Reading an antibody against a macro domain, one edit at a time

The surface this antibody covers is a shallow patch on a macro domain-containing protein, where several loops meet the exposed faces of nearby helices. It is rich in lysine and arginine, with aromatic side chains, a flexible glycine-containing loop and a few acidic residues among them. The binder is an Fv, a VH paired with a VL. No laboratory test stands behind what follows: the structures and the effects on binding are all predicted by a model. Residues are numbered sequentially along each chain.

Target sequence: MKYKEEVKDLFSVSEDYYFAHCISADFGMGKGIVVEFNKRFDMKHILQRKYPEYAKHFMDCKISGDCILEGRVLNLITKERYFHKPTLAAMKAALQKMKEICERESIYKIAMPTIGAGLDRLKWEDVATQIKNVFEDTEIEILVCKLK

Starting VH and VL: VH: EVQLQESGPSLVKPSQTLSLTCSVTGDSVTERFWSWIRKFPGNKLEYMGYIDIDGDTIYHPSLKSRISITRDTSKNQYYLQLNSVTTEDTATYYCARIPLDYWGQGTSVTVSS VL: DIVLTQSPATLSVTPGDSVSLSCRASQSVGNELHWYQQKSHESPRLLIKYADELQSGIPSRFSGSGSGTDFTLSINSVETEDFGMYFCQQADEGDQTFGGGTKLEIK

Co-folded model of the target and the binder:
């Protein structure tokens, strides 16, 4: 894998990048960077239409973490409800699902913010370590776009 | 036991700012999401917005230009400010914990000259 | 904006009757529909969450059903303490809305 962190506007990356970001199973997109994903890609409406009972499925099946690819966006599902906090275990499970999708769909370049930090209160060092561990045996380039 | 208690003026003049306080006991304002809801005459409920664990807020679009929700972690309180009020803001105001499982008693606010 | 339409506006019943209260959403809300009771001079109380999950401490005579746009709150054998207002709520995090309410009153 190739791993880089840069101070950069996430949405200025070249068109060959897929985006990754974290959401909840209830598809809450009211604040944080997910608002911009929803504005640019109509992500909430598309996910709600395609997966109308996803939150119930996530909870009933006790899924710890998941990933949904829609268009150029890899939606990491790391918690049940918008008002919950993820765990590192949920983050790891979501990243493993993302890896599986990337291998199946031939995705080699992923751009992301500092996922799990800030609102979700995970330490970035721990999340970055998980990203590197999950993807170390892949050809995938991970670009982390940080705010200044 | 989680308890919420609203406090503030019962009468506010048009064009002024309505300021309300929610005092929380039995839980922490930094560990949950906390909201404001109001009930108009005629039993119409309106969700106003919330403040999250990190102190960030989300507001109902119709109020976004006039509303502010803040907190004081040392007092375990959170606050509503509603600017430029009109008689249409006359309502009973409630604070509540998300997912709206605990509510305060409500405080009646009249906006009148 | 999602509009929730509750019907009937008023429902007059005798204790012991079984009743159903309707909530219809203007567009699909999946299972993100919750039910509240508000008695005179009290705060709202959560009864049913996520369409059909009974909140802890709520009597089993209350139940919820439905998904998408059509939802029902059922009360099996109404008791005198059940009279009051009932509201449905869709729980989109920044755009939550309540229905207009159904008044349950003694006949």
């Amino acid at each position: 894998m190739k791993y880089k962190e840069e101070v950069k506007d996430l949405f200025s990356v070249s068109e060959d990048y897929y985006f990754a970001h974290c959401i909840s199973a209830d598809f809450g997109m009211g604040k944080g960077i997910v608002v911009e994903f929803n504005k640019r890609f109509d992500m909430k409406h598309i996910l709600q239409r395609k997966y109308p009972e996803y939150a119930k499925h996530f909870m009933d099946c006790k899924i710890s973490g998941d990933c949904i690819l829609e268009g150029r966006v890899l939606n990491l599902i790391t918690k049940e409800r918008y008002f919950h906090k993820p765990t590192l275990a949920a983050m790891k499970a979501a990243l493993q699902k993302m890896k599986e999708i990337c291998e199946r769909e031939s995705i080699y370049k992923i751009a992301m913010p500092t996922i799990g930090a800030g609102l979700d209160r995970l330490k970035w060092e721990d999340v970055a370590t998980q990203i590197k561990n999950v993807f170390e045996d892949t050809e995938i380039e991970i670009l982390v776009c940080k705010l200044k | 036991e989680v308890q919420l208690q609203e406090s503030g003026p019962s009468l506010v003049k048009p064009s002024q700012t309505l300021s309300l306080t929610c005092s929380v006991t039995g839980d922490s304002v930094t560990e949950r999401f906390w909201s404001w809801i109001r009930k108009f005459p005629g039993n119409k409920l309106e969700y106003m917005g919330y403040i999250d664990i990190d102190g960030d807020t989300i507001y109902h679009p119709s109020l976004k230009s006039r509303i502010s929700i803040t907190r004081d972690t040392s007092k375990n309180q959170y606050y509503l400010q509603l600017n430029s009020v009109t008689t249409e803001d006359t309502a009973t105001y409630y604070c509540a914990r998300i997912p709206l499982d605990y509510w305060g008693q409500g405080t009646s606010v009249t906006v009148s000259s | 904006d999602i509009v929730l339409t509750q019907s009937p506006a008023t429902l007059s019943v005798t204790p012991g009757d079984s009743v159903s209260l309707s909530c219809r959403a203007s567009q699909s809300v999946g299972n993100e529909l919750h039910w509240y009771q508000q008695k005179s001079h009290e705060s709202p109380r959560l009864l049913i969450k996520y369409a059909d999950e009974l909140q802890s401490g709520i009597p089993s005579r209350f139940s919820g059903s439905g998904s998408g746009t059509d939802f029902t709150l059922s009360i099996n054998s109404v008791e005198t303490e059940d009279f009051g207002m009932y509201f449905c709520q869709q729980a989109d995090e920044g755009d939550q809305t309540f229905g207009g309410g159904t008044k349950l009153e003694i006949k």

How does the starting design sit on this patch? In its model, VH Phe33, Ile98 and Pro99 rest against target Phe83, and Phe33 also meets target Tyr82. Acidic VH residues pair with basic target ones: Glu31 with Lys85, Asp52 with Lys31, Asp54 with Arg121. On the other side, VL Asp92 pairs with target Lys44, VL Glu32 with target Arg81, and VL Glu93 hydrogen-bonds to the backbone of target Met29 and Gly30. This design is the first parent sequence; an edit is carried forward only when its mutant is predicted to do better.

If we introduced VH F33I and VL D92L together, should we expect the binder to improve?

Result: No, expect a large decline; the parent sequence stays. Phe33 lies against target Tyr82 and Phe83, while VL Asp92 forms a salt bridge with target Lys44. The mutant's modelled complex is too uncertain to show what replaces these contacts. One edit removes an aromatic ring and the other a negative charge, so either loss may contribute, and the pair cannot be separated.

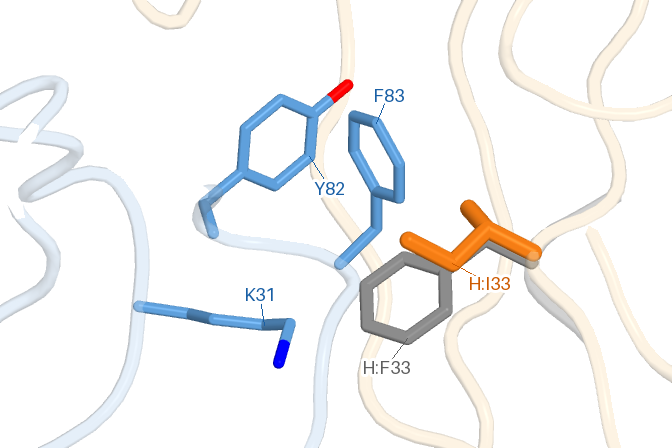
Close-up of VH F33I near target Lys31, Tyr82 and Phe83, with the old side chain gray, the new one orange and the target's residues blue. Each close-up shows one of several predicted models, with close polar atoms joined by dashes; the discussion ignores those that don't recur across predictions.

Would the VL E93K mutant bind the target better or worse than the parent sequence?

Result: Far worse, by prediction, so Glu93 is kept. Its side chain hydrogen-bonds to the backbone of target Met29 and Gly30, and it also packs on Gly28, Gly30 and Tyr82. With lysine, the model no longer settles on a dependable arrangement. This edit stands alone, so the predicted loss belongs to it. A likely reason is the reversed charge, which puts a positive group on a target surface already rich in them.

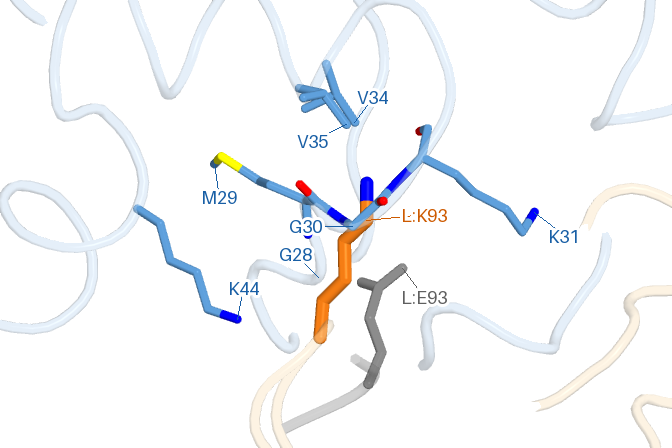
Close-up of VL E93K near target Met29, Gly30 and Lys44.

True or false: compared with the parent sequence, VH P99A changes binding to the target very little?

Result: True, as far as the model can tell; the edit is not adopted. Proline 99 packs on target Phe83, and the smaller alanine still does. That preserved contact is probably why little changes.

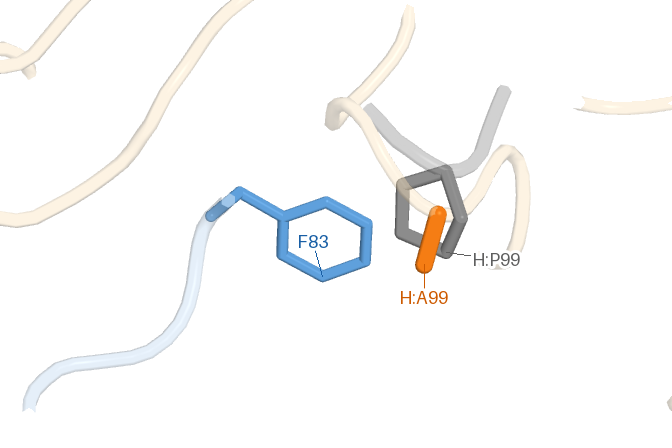
Close-up of VH P99A beside target Phe83.

Would swapping the parent sequence for a mutant with VH I53A, VH I58L and VL E32K improve our hit against the target?

Result: No, a severe setback is predicted, and none of the three edits is kept. Ile53 packs on target Lys85 and Arg121, Ile58 packs on Gly30, and VL Glu32 pairs with Arg81 while sitting close to the like-charged Asp26. The mutant's pose is too unsure for its new contacts to be read. Placing a lysine near Arg81 could introduce repulsion, but with three edits at once the blame cannot be assigned.

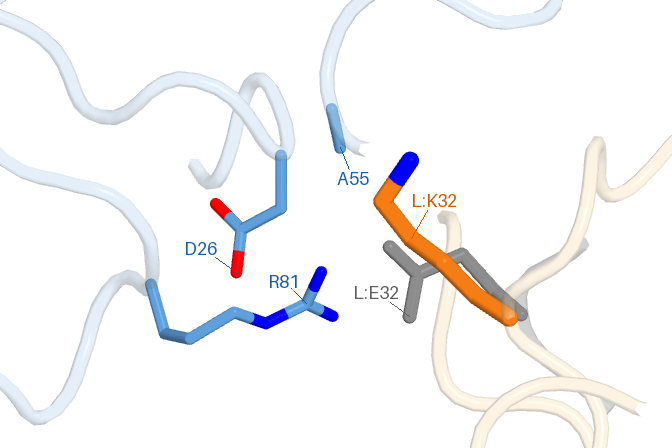
Close-up of VL E32K near target Asp26, Ala55 and Arg81.

Gain, loss or no change from VH P99L, VL E32T and VL D92R combined?

Result: A large loss is expected, and the parent sequence is unchanged. Before the edits, Pro99 touches target Phe83, VL Glu32 pairs with Arg81, and VL Asp92 pairs with Lys44. Afterward, the model gives no trustworthy picture of the interface. Arginine at VL 92 would face Lys44 with the same charge, a plausible source of trouble, though the other two edits may share in it.

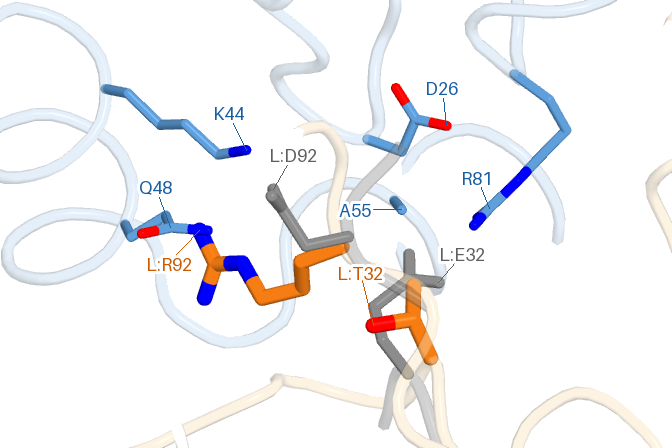
Close-up of VL D92R and E32T near target Asp26, Lys44 and Arg81.

If we introduced VL E32L, should we expect the binder to improve?

Result: Yes, improvement is expected, and Leu32 joins the parent sequence. Glu32 has a favorable partner in target Arg81 but an unfavorable neighbor in Asp26. Leucine gives up the salt bridge and packs on Asp26 instead. Relief from the like-charge clash may outweigh the lost pairing. Nearby, the backbone of VL Ala91 gains a hydrogen bond to Arg81, while VL Glu93 no longer packs on Gly30.

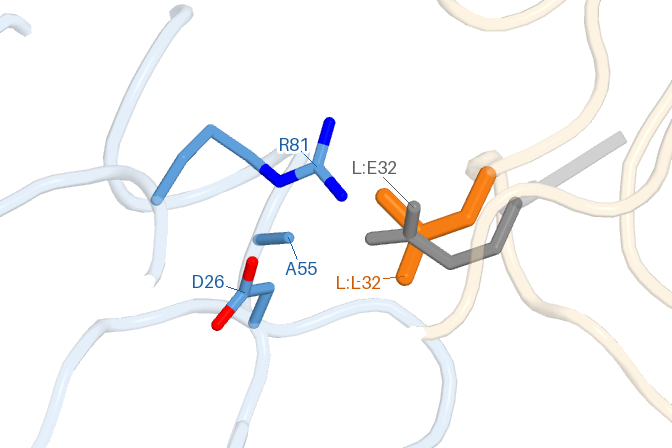
Close-up of VL E32L near target Asp26, Ala55 and Arg81.

Would a mutant carrying VH P99I and VL Y50D bind the target better or worse than the parent sequence?

Result: Neither; the prediction is about the same, and both edits are dropped. Isoleucine at VH 99 still packs on target Phe83, and neighboring VH Ile98 gains contact with Tyr82. VL Tyr50 had packed on Met59 and Arg81 and hydrogen-bonded to Arg81; the shorter aspartate only grazes them. The gain on VH may offset the loss on VL, but the paired test cannot confirm it.

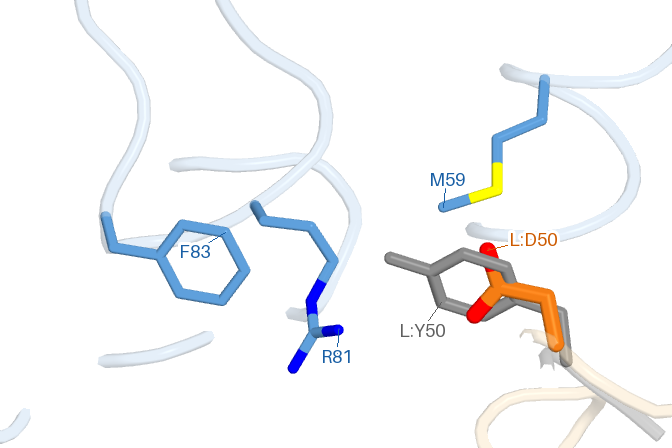
Close-up of VL Y50D near target Met59, Arg81 and Phe83.

True or false: with Leu32 now in VL, VH P99A changes binding to the target very little?

Result: False; binding is predicted to improve, and Ala99 is carried forward. The same edit made little difference in the starting design. Here alanine again keeps its contact with target Phe83, but VH Ile98 now also reaches Tyr82 and VH Ile53 reaches Leu119. The smaller side chain may let its neighbors settle closer. The contrast with the earlier test shows that an edit's value can depend on the sequence around it.

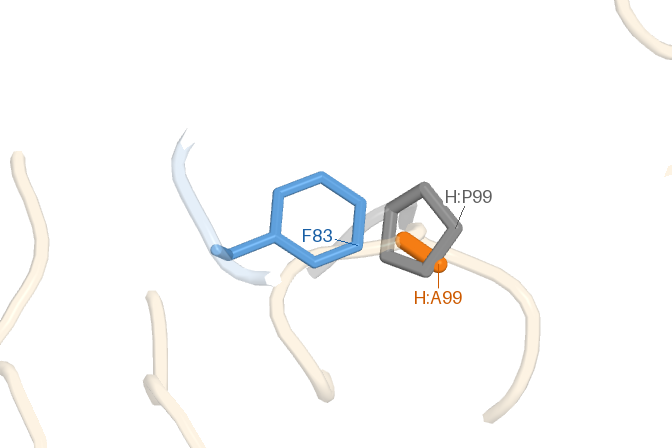
Close-up of VH P99A beside target Phe83, in the design carrying VL Leu32.

Would swapping the parent sequence for a mutant with VH R32E, VH I53R and VL A91P improve our hit against the target?

Result: Yes, an improvement is predicted, and all three edits are carried forward. Ile53 packed on target Leu119 and Arg121. Arg53 keeps those contacts, adds Lys85, and its side chain hydrogen-bonds to the backbone of Phe83 and Leu119. These polar bonds may compensate for its closeness to the like-charged Lys85 and Arg121. VL Pro91 keeps its backbone hydrogen bond to Arg81 and now packs on it. VH residue 32 has no steady target contact before or after. The credit remains shared.

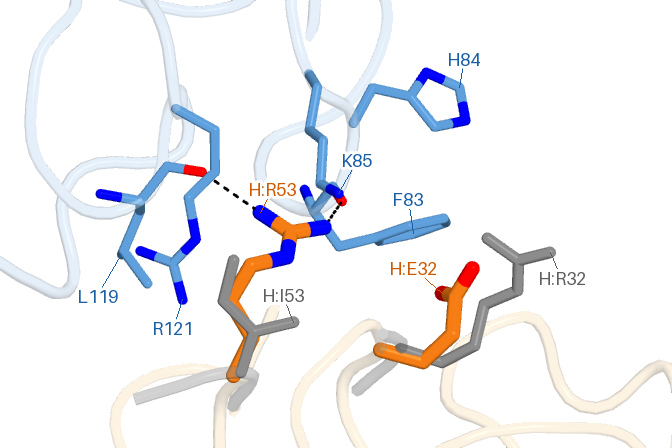
Close-up of VH I53R and R32E near target Phe83, Lys85, Leu119 and Arg121.

Gain, loss or no change from VH I58L with VL H34W?

Result: A gain is expected, and both edits enter the parent sequence. Ile58 packs on target Gly30; Leu58 does so too and adds Lys31, perhaps because its differently branched side chain reaches a little further. VL residue 34 makes only marginal contact with Arg81, as histidine or as tryptophan, so its contribution is unclear. Elsewhere, VL Asn31 gains contact with Glu53 and VL Tyr50 with Ala55.

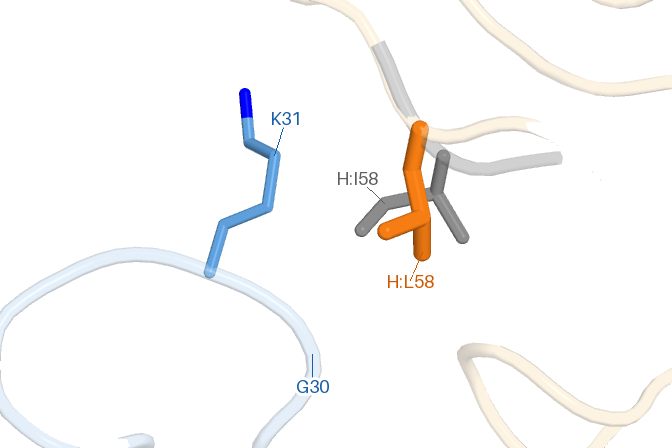
Close-up of VH I58L near target Gly30 and Lys31.

If we introduced VH T57V, should we expect the binder to improve?

Result: No, expect no meaningful change; Thr57 stays. Threonine barely reaches target Lys31, and valine, similar in size, does no more. A hydrogen bond between VL Asp92 and target Gln48 disappears from the model, without a clear effect on the prediction.

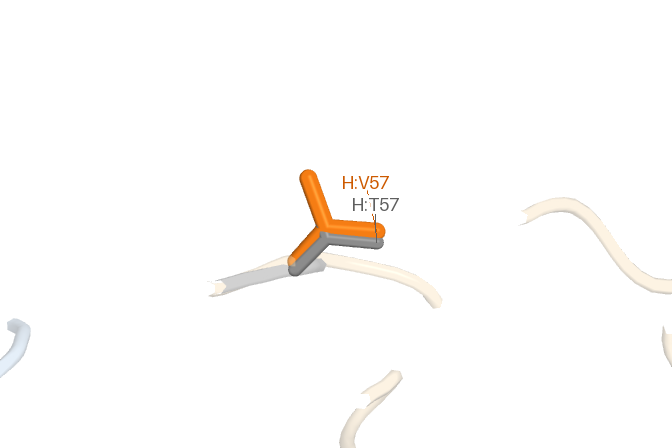
Close-up of VH T57V, with no target residue close enough to be drawn.

Would a mutant with VH D54Y, VL N31H and VL D92S bind the target better or worse than the parent sequence?

Result: Far worse, according to the model, and all three edits are left out. VH Asp54 had a salt bridge with target Arg121; Tyr54 packs on Arg121 and Leu119 but carries no charge to pair. VL Asp92 had a salt bridge with Lys44 and a hydrogen bond to Gln48, and Ser92 keeps only a hydrogen bond to Lys44. VL His31 still engages Glu53 and Lys56. Losing two charge pairs is the likeliest reason, though the edits were not tested apart.

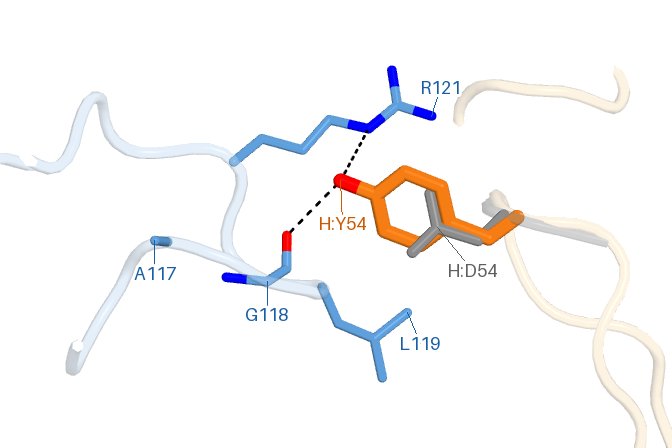
Close-up of VH D54Y near target Gly118, Leu119 and Arg121.

True or false: compared with the parent sequence, VH R53D, VL G30Y and VL E93M together change binding to the target very little?

Result: False; binding is predicted to deteriorate sharply, and the parent sequence stands. Asp53 gains salt bridges with target Lys85 and Arg121 but loses Arg53's hydrogen bonds to the backbone of Phe83, His84 and Leu119. VL Tyr30 adds packing on Gln48 and Pro52. VL Met93 still packs on the glycine loop, yet the hydrogen bonds from Glu93 to Met29, Gly30 and Lys44 are gone. New charge pairs and packing evidently do not make up for what is lost, but no single edit can be blamed.

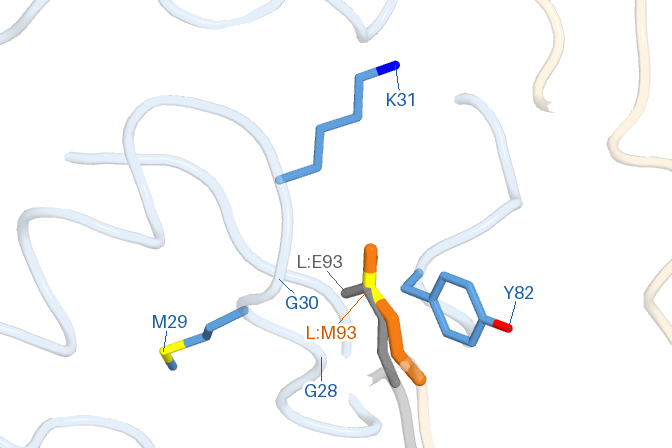
Close-up of VL E93M near target Met29, Gly30 and Tyr82.

Would swapping the parent sequence for the VH A99V mutant improve our hit against the target?

Result: No, a setback is predicted, so Ala99 remains. Valine still packs on target Phe83, and VL Glu53 even gains contact with Met59. The listed contacts do not explain the decline; valine's extra bulk may fit less well here, but that is only a guess.

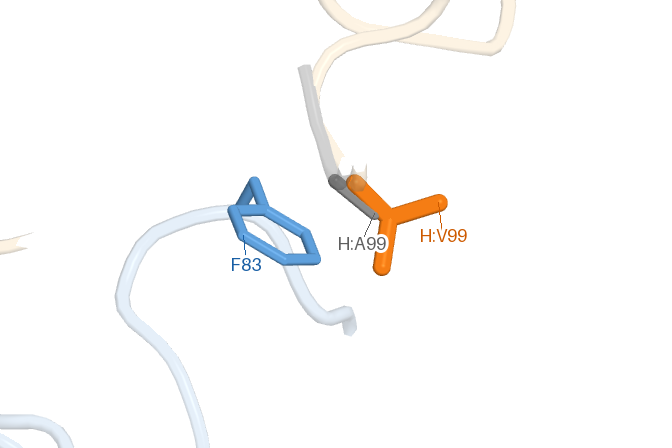
Close-up of VH A99V beside target Phe83.

Which sequence comes out on top? It is the parent sequence that carries VH R32E, I53R, I58L and P99A with VL E32L, H34W and A91P, and it is predicted to be far better than the starting design.

Final VH and VL: VH: EVQLQESGPSLVKPSQTLSLTCSVTGDSVTEEFWSWIRKFPGNKLEYMGYIDRDGDTLYHPSLKSRISITRDTSKNQYYLQLNSVTTEDTATYYCARIALDYWGQGTSVTVSS VL: DIVLTQSPATLSVTPGDSVSLSCRASQSVGNLLWWYQQKSHESPRLLIKYADELQSGIPSRFSGSGSGTDFTLSINSVETEDFGMYFCQQPDEGDQTFGGGTKLEIK

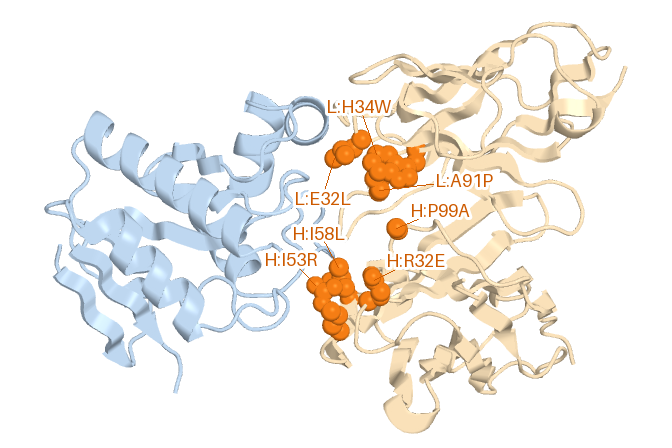
The whole final complex, with the target pale blue, the binder pale orange and the side chains that differ from the start shown as orange spheres.

What does this target want from a binder? The predictions favor acidic side chains facing its basic residues: VH Glu31 toward Lys85, VH Asp52 toward Lys31, VH Asp54 toward Arg121 and VL Asp92 toward Lys44. Every mutant that replaces VL Asp92 does far worse, though always alongside other edits. VL Glu93 has the clearest support, since lysine there is harmful on its own; methionine appears only in a failing group.

Charge does not help everywhere. At VL 32, beside both Asp26 and Arg81, leucine alone improves the prediction, while lysine and threonine appear only in failing groups. At VH 53, arginine belongs to a successful group and can bond to the target's backbone; alanine and aspartate belong to failing ones.

Near Phe83 and Tyr82, the predictions favor aromatic Phe33 and greasy Ile98 in VH, with a small alanine at VH 99. Valine is worse there in the final setting, and leucine appears only in a failing group. VH Leu58 suits the Gly30 and Lys31 area in the later design, although it also appeared in an earlier failure. The things to avoid are added positive charge facing the lysines, lost charge pairs, and the assumption that an edit has the same value in every background.